Biochemist: The target is the UPF0235 protein Ppha_2415 from Pelodictyon phaeoclathratiforme: MIELREKNGSAVFVVKAQPRSSKSRVCGLYNGGLKVNLKAAPVDDAANRECCELFSKLFRIPPSRVHILSGQSSRTKTVMVEGISSKAAALVLEPFG

The starting design is an 86-residue minibinder: SEEERRRALRKVLRMLRRLRRLLREMEGRLTKRAKRAIRGAMEMILEEAGLEHLKEKYMRRFMRIVREAREARRAAGGEEEEEEEQ

Predicted complex (target, then binder):
């Protein structure tokens, strides 16, 4: 089960990035977080932009409403999707678990 | 394949059941942003399984669940506080 927190009405969750993949996509759940494939290396700003675009498309919100709260240079990143509650976000992410 | 299509439909049906449960917890109030995101996830599941022809059917069920929850809130004496928009 994906573990979601909430900050001021916005869902917060952990993402573990697999770098240097041929395609950016959500792979599935792991130990309370979400595993994703990214094309860029996780230490680069490009990886963070790619991550925001991925969740922007998934949640149908602008990329500017997706925030990397921590782990900007790490394979493990904390992501916030602005304005979508933890319960609603869990429903959106359920198909991947 | 037929198994992939069945799996996709089970996921969509599970999501609709959970949507009804969520709306009960929220007393029929779900933001337009949240509705759009949930609807989009269901559409994506159908598209990836080759079931685009079923999108209208299941989106009608989605909208019916949302409408029924809002009507139940109004019937219970709630004041109308939000505009209804599709």
């Amino acid at each position: 089960m994906i573990e979601l927190r909430e900050k001021n009405g916005s869902a917060v969750f952990v993402v573990k990035a697999q770098p240097r993949s041929s395609k950016s996509r959500v792979c599935g759940l792991y130990n309370g977080g979400l595993k994703v494939n990214l094309k860029a290396a996780p230490v680069d700003d490009a990886a963070n932009r790619e991550c925001c675009e991925l969740f922007s498309k998934l949640f149908r919100i602008p990329p500017s409403r997706v925030h990397i709260l921590s782990g900007q240079s790490s394979r493990t990143k904390t992501v916030m999707v602005e304005g979508i509650s933890s319960k609603a976000a869990a429903l959106v992410l359920e198909p991947f678990g | 394949s037929e198994e992939e299509r069945r799996r996709a439909l089970r996921k969509v049906l599970r999501m609709l059941r959970r949507l009804r449960r969520l709306l009960r917890e929220m007393e029929g109030r779900l933001t337009k942003r949240a509705k759009r995101a949930i609807r989009g996830a269901m559409e994506m599941i159908l598209e990836e399984a080759g079931l685009e022809h079923l999108k209208e059917k299941y989106m009608r069920r989605f909208m019916r669940i949302v409408r029924e929850a809002r009507e139940a809130r109004r019937a219970a004496g709630g004041e109308e506080e939000e505009e209804e928009e599709q």

Where do they meet?

Structural biologist: The binder's first two helices cover a hydrophobic patch formed by target L58, F59, A88, L91, V92, P95 and F96, bordered by the charged R60, K87 and E94. All structures and binding effects here are computed, not measured. Each design is compared with the best so far, the reference.

Biochemist: Binder E43 forms a salt bridge with target R60, and M44 packs against target L58 and F96. True or false: E43D with M44R would outperform the reference.

Structural biologist: False, it is predicted to underperform badly. The shorter D43 hardly reaches R60, and R44 keeps L58 but loses F96. A lost ion pair and a charge on a hydrophobic surface could both contribute.

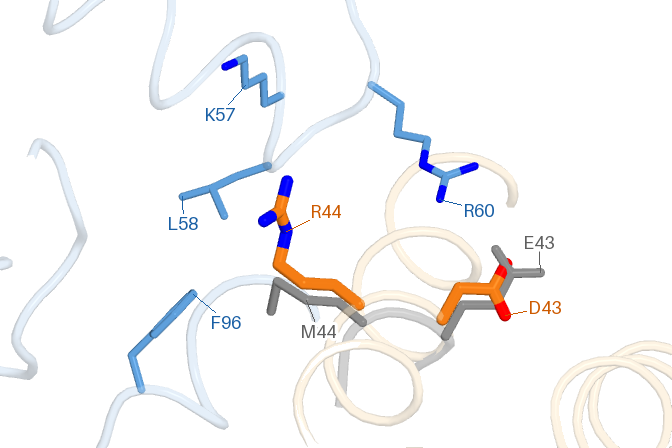
M44R and E43D near target L58, R60 and F96, with old side chains gray, new ones orange and target residues blue. Only one of the repeated predictions is pictured each time, with dashes for its possible hydrogen bonds; the text goes by what most predictions agree on, which may be fewer bonds.

Biochemist: In helix 1, L19 rests on target L91, and L22 on target K87 and A88. Is L19V with L22Q favourable or unfavourable?

Structural biologist: Unfavourable, by prediction. V19 still meets L91, but polar Q22 only grazes K87 and L91. The binder's E25 also loses its salt bridge to K87, suggesting that helix 1 sits less snugly.

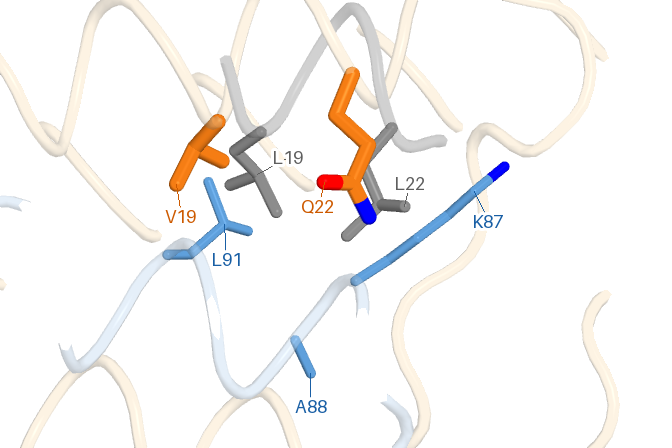
L22Q and L19V near target K87, A88 and L91.

Biochemist: R18 lies against target L91 and pairs with target E94, while I38 in helix 2 covers target A88 and L91. Would you keep R18N with I38Y or drop it?

Structural biologist: Drop it; predicted binding suffers greatly, and no reliable pose emerges. Asparagine lacks arginine's reach and charge, and tyrosine may be too bulky for isoleucine's place.

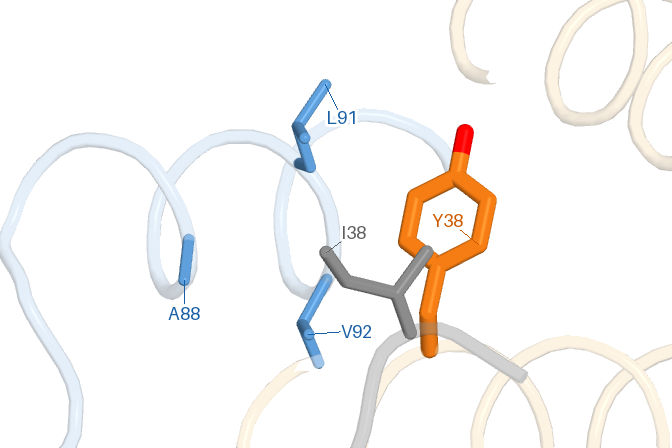
I38Y near target A88, L91 and V92.

Biochemist: Next is M44E, at the contact with target L58 and F96, plus A75E in helix 3, which has no lasting target contact. True or false: these would favor binding.

Structural biologist: False; they are predicted to disfavor it strongly. E44 only brushes L58, and E75 stays clear of the target. Both charges have now fared poorly at 44, so it probably needs a hydrophobic side chain, though neither mutation came alone.

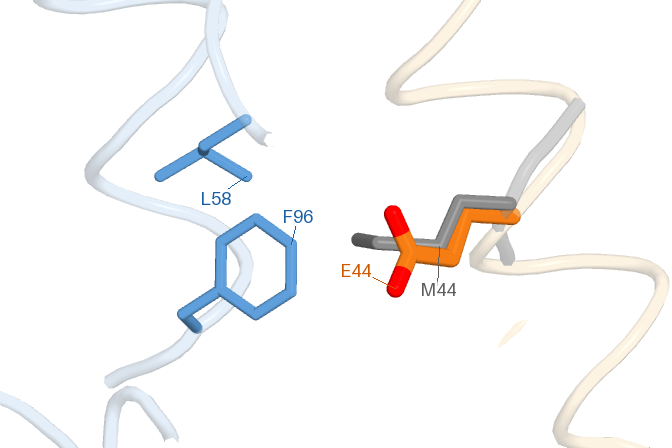
M44E near target L58 and F96.

Biochemist: R18P replaces the arginine on target L91 and E94, and A37L replaces an alanine touching target F59. Would this design outperform the reference?

Structural biologist: No, it is expected to do far worse, with no dependable pose. Proline removes the salt bridge and tends to break helices, while leucine may crowd the surface around F59.

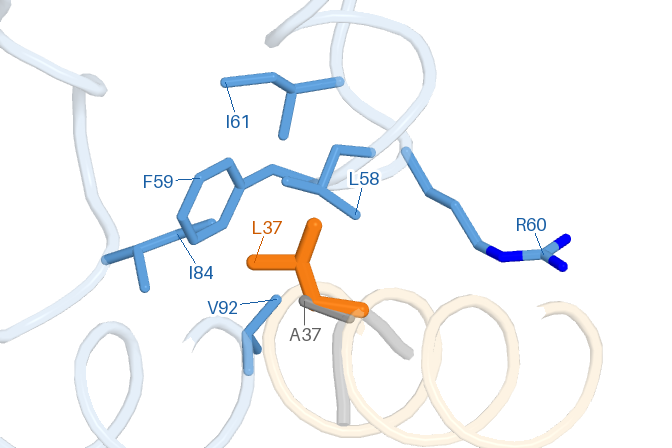
A37L, overlaid on the earlier design's pose, near target L58, F59, R60 and V92.

Biochemist: Now L19I, L22T and A37I, whose original residues meet target L91, K87 with A88, and F59, respectively. Favourable or unfavourable?

Structural biologist: Very unfavourable in the prediction, which leaves the pose uncertain. All three newcomers are beta-branched and suit helices less well. Threonine also offers less hydrophobic surface, and isoleucine may not fit at 37.

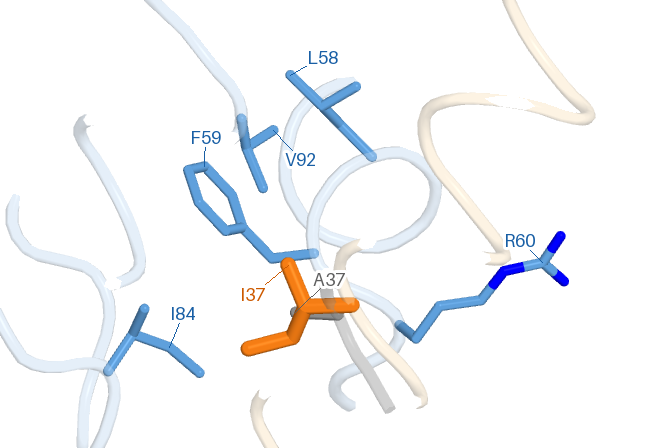
A37I near target L58, F59, R60 and V92.

Biochemist: R33 lies against target I61, R65, G83 and I84. Binder M42 and E83 make no steady contact. Keep or drop R33A with M42I and E83G?

Structural biologist: Keep it; predicted binding improves, and this becomes the reference. A33 settles against target R60, while I42 and G83 stay off the target. Binder A37 gains target V92 and A41 gains P95, although K11 and M15 let go of P95, and R36 of R60. R33 had placed a positive charge beside target R65, so relief of repulsion is plausible, but the three mutations share the credit.

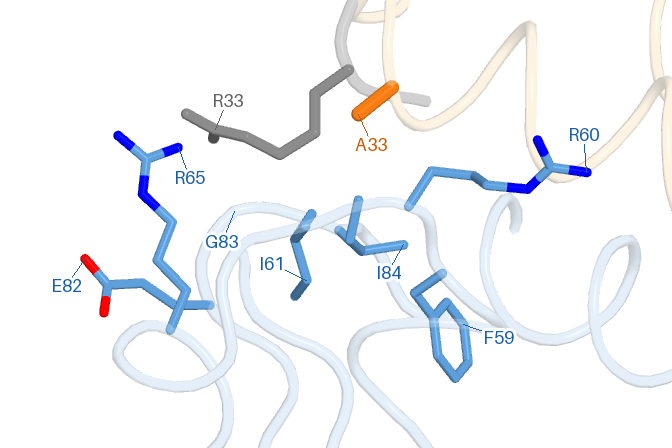
R33A near target R60, I61, R65, G83 and I84.

Biochemist: A37 now touches target F59 and V92, and binder E81, in a loop, has no stable contact. True or false: A37G with E81N would favor binding.

Structural biologist: True, as modelled, so both mutations join the reference. G37 only skims target L58, R60 and V92, N81 makes no lasting contact, and binder R36 returns to R60. Losing the methyl group may let helix 2 sit more comfortably, though the contacts don't clearly explain the gain.

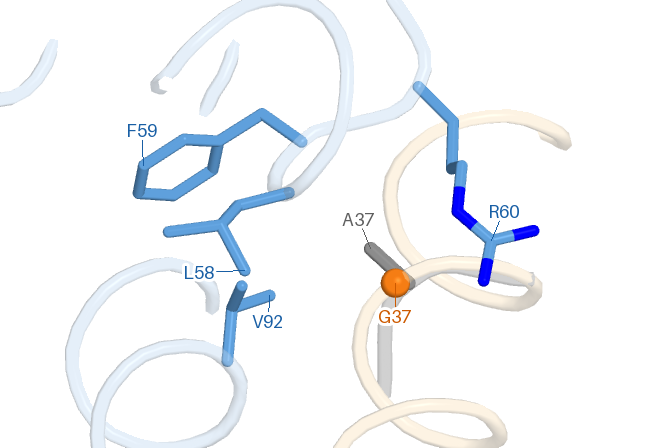
A37G near target L58, F59, R60 and V92.

Biochemist: In this reference, K11 leans on target E94 and R14 forms a salt bridge with it. True or false: K11R with R14Q would outperform the reference.

Structural biologist: False, it is predicted to fall far behind. R11 gains a salt bridge with E94 and a hydrogen bond to its backbone, but Q14 loses touch with the target. Apparently the new bonds cannot replace the original arrangement.

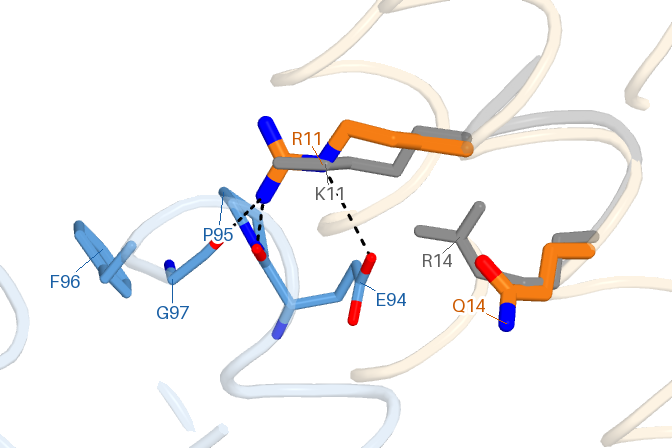
K11R and R14Q near target E94 and P95.

Biochemist: A34 lightly touches target I84, A88 and V92, G37 skims target L58, R60 and V92, and binder E80 has no steady contact. Is A34G with G37A and E80P favourable?

Structural biologist: It is computed to be strongly unfavourable. G34 loses V92, A37 presses on target F59 again, and P80 stays away. Binder K11 and M15 shift from target E94 to P95, and L22 loses target A88. Moving the glycine seems to reseat the binder for the worse.

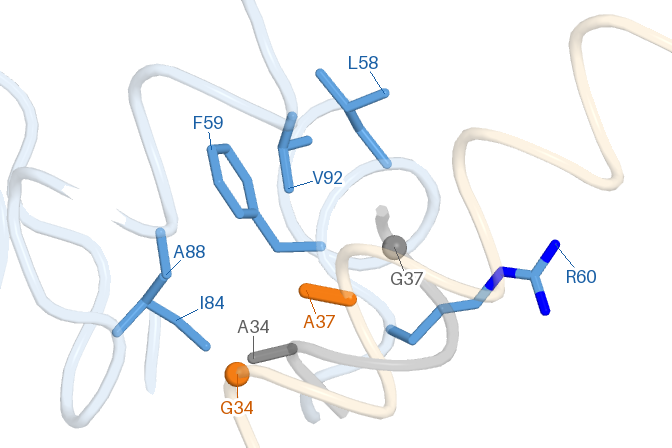
G37A and A34G near target F59, I84, A88 and V92.

Biochemist: Would you keep M26E with A34G? M26 has no regular target contact, and A34 has those light ones with target I84, A88 and V92.

Structural biologist: Drop it; predicted binding suffers. E26 gains a hydrogen bond to target S85, but G34 slips off A88. Glycine may cost both a little packing and some helix stability.

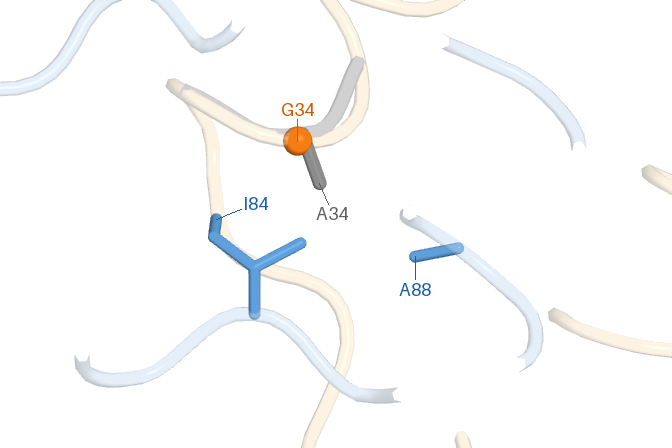
A34G near target I84 and A88.

Biochemist: M15 lies against target L91 and E94, and I38 against L91. True or false: M15N with I38A would favor binding.

Structural biologist: False; the prediction is much worse, without a trustworthy pose. Both mutations strip hydrophobic surface from around L91, probably weakening the centre of the interface.

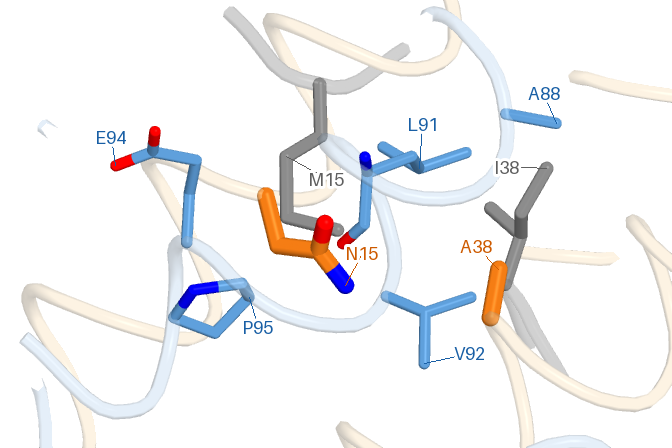
M15N and I38A near target A88, L91, V92 and E94.

Biochemist: A34G and G37A return, at the light contacts around target I84 and V92, now with G78L at a loop position off the interface. Would that outperform the reference?

Structural biologist: No, it is expected to underperform by a wide margin. G34 retains only a slight touch on I84, A37 meets target F59, and L78 finds no partner. Binder E43 pairs with target R60, but M15 loses L91 and L22 loses A88. Two different loop mutations with similar outcomes point toward the shared helix 2 pair.

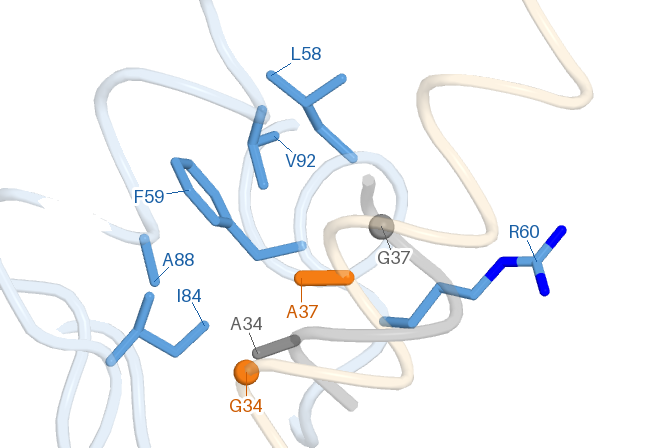
G37A and A34G near target L58, F59, I84 and V92.

Biochemist: R18 holds target L91 and E94, G37 skims target L58, R60 and V92, and A41 sits on V92 and P95. Is R18K with G37L and A41R favourable or unfavourable?

Structural biologist: Highly unfavourable, by prediction, and no convincing pose is found. Lysine preserves the charge at 18, so I suspect the bulk added at 37 and 41, where helix 2 runs close to the target.

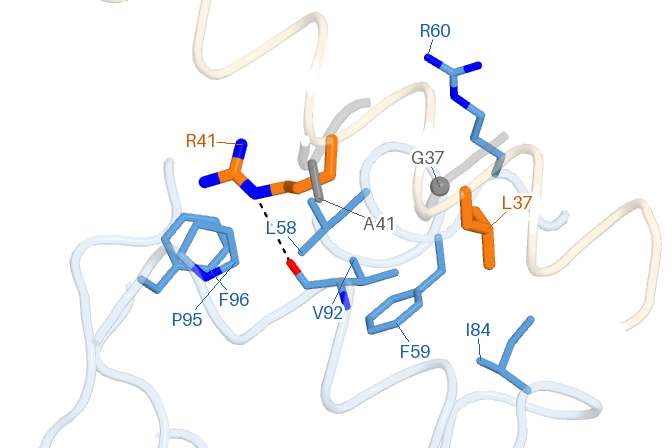
A41R and G37L near target F59, V92, P95 and F96.

Biochemist: Keep or drop R7E with G37A? R7 makes no steady contact, and G37 has its faint ones with target L58, R60 and V92.

Structural biologist: Drop it; modelled binding suffers. E7 stays off the target, A37 packs against F59 and V92, and binder K11 loses target E94. Alanine now does worse with position 34 untouched, which supports glycine at 37, although R7E could contribute.

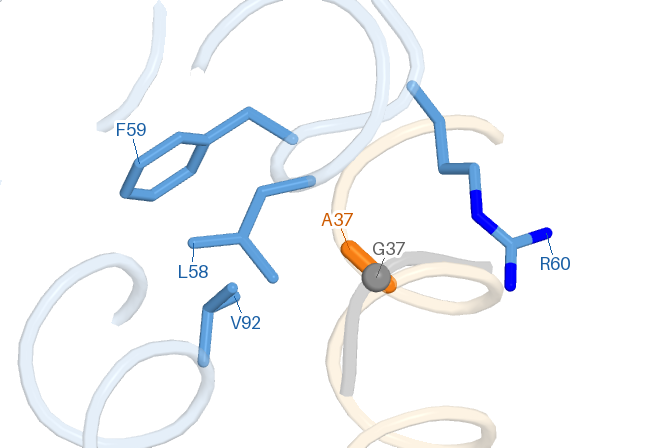
G37A near target L58, F59, R60 and V92.

Biochemist: A34G, beside target I84, A88 and V92, comes with A69G in helix 3, away from the interface. True or false: this would favor binding.

Structural biologist: False; it is predicted to disfavor binding heavily, and the pose becomes unreliable. Two more glycines within helices may destabilize the binder's fold.

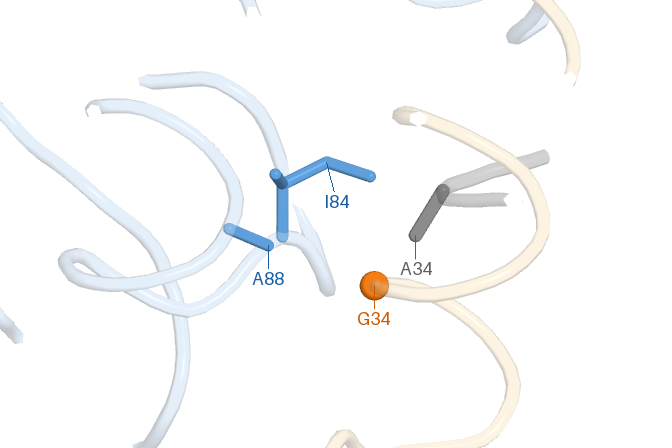
A34G near target I84 and A88.

Biochemist: Which design is best overall?

Structural biologist: The one carrying R33A, A37G, M42I, E81N and E83G. It is predicted to bind far better than the start, with a confidently modelled interface: SEEERRRALRKVLRMLRRLRRLLREMEGRLTKAAKRGIRGAIEMILEEAGLEHLKEKYMRRFMRIVREAREARRAAGGEENEGEEQ

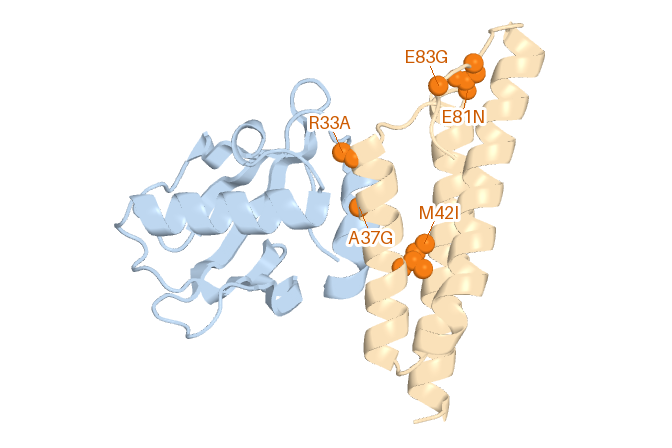
The final complex, with the target pale blue, the binder pale orange and side chains that differ from the start as orange spheres.

Biochemist: So what does this target want from a binder?

Structural biologist: The predictions favor hydrophobic cover for its central patch: binder M15 and I38 on target L91, L22 on K87 and A88, and M44 and I45 around P95 and F96. At the rim, they favor binder R14 and R18 pairing with target E94, K11 alongside, and E25 pairing with target K87. Where helix 2 passes closest, they favor small residues: alanine at 33, 34 and 41, and glycine at 37.

They disfavor charge at 44, bulk at 37 or 41, polar replacements at 15 or 22, glycine at 34, and a positive side chain beside target R65. Since mutations always came in groups, each single-position preference remains an inference.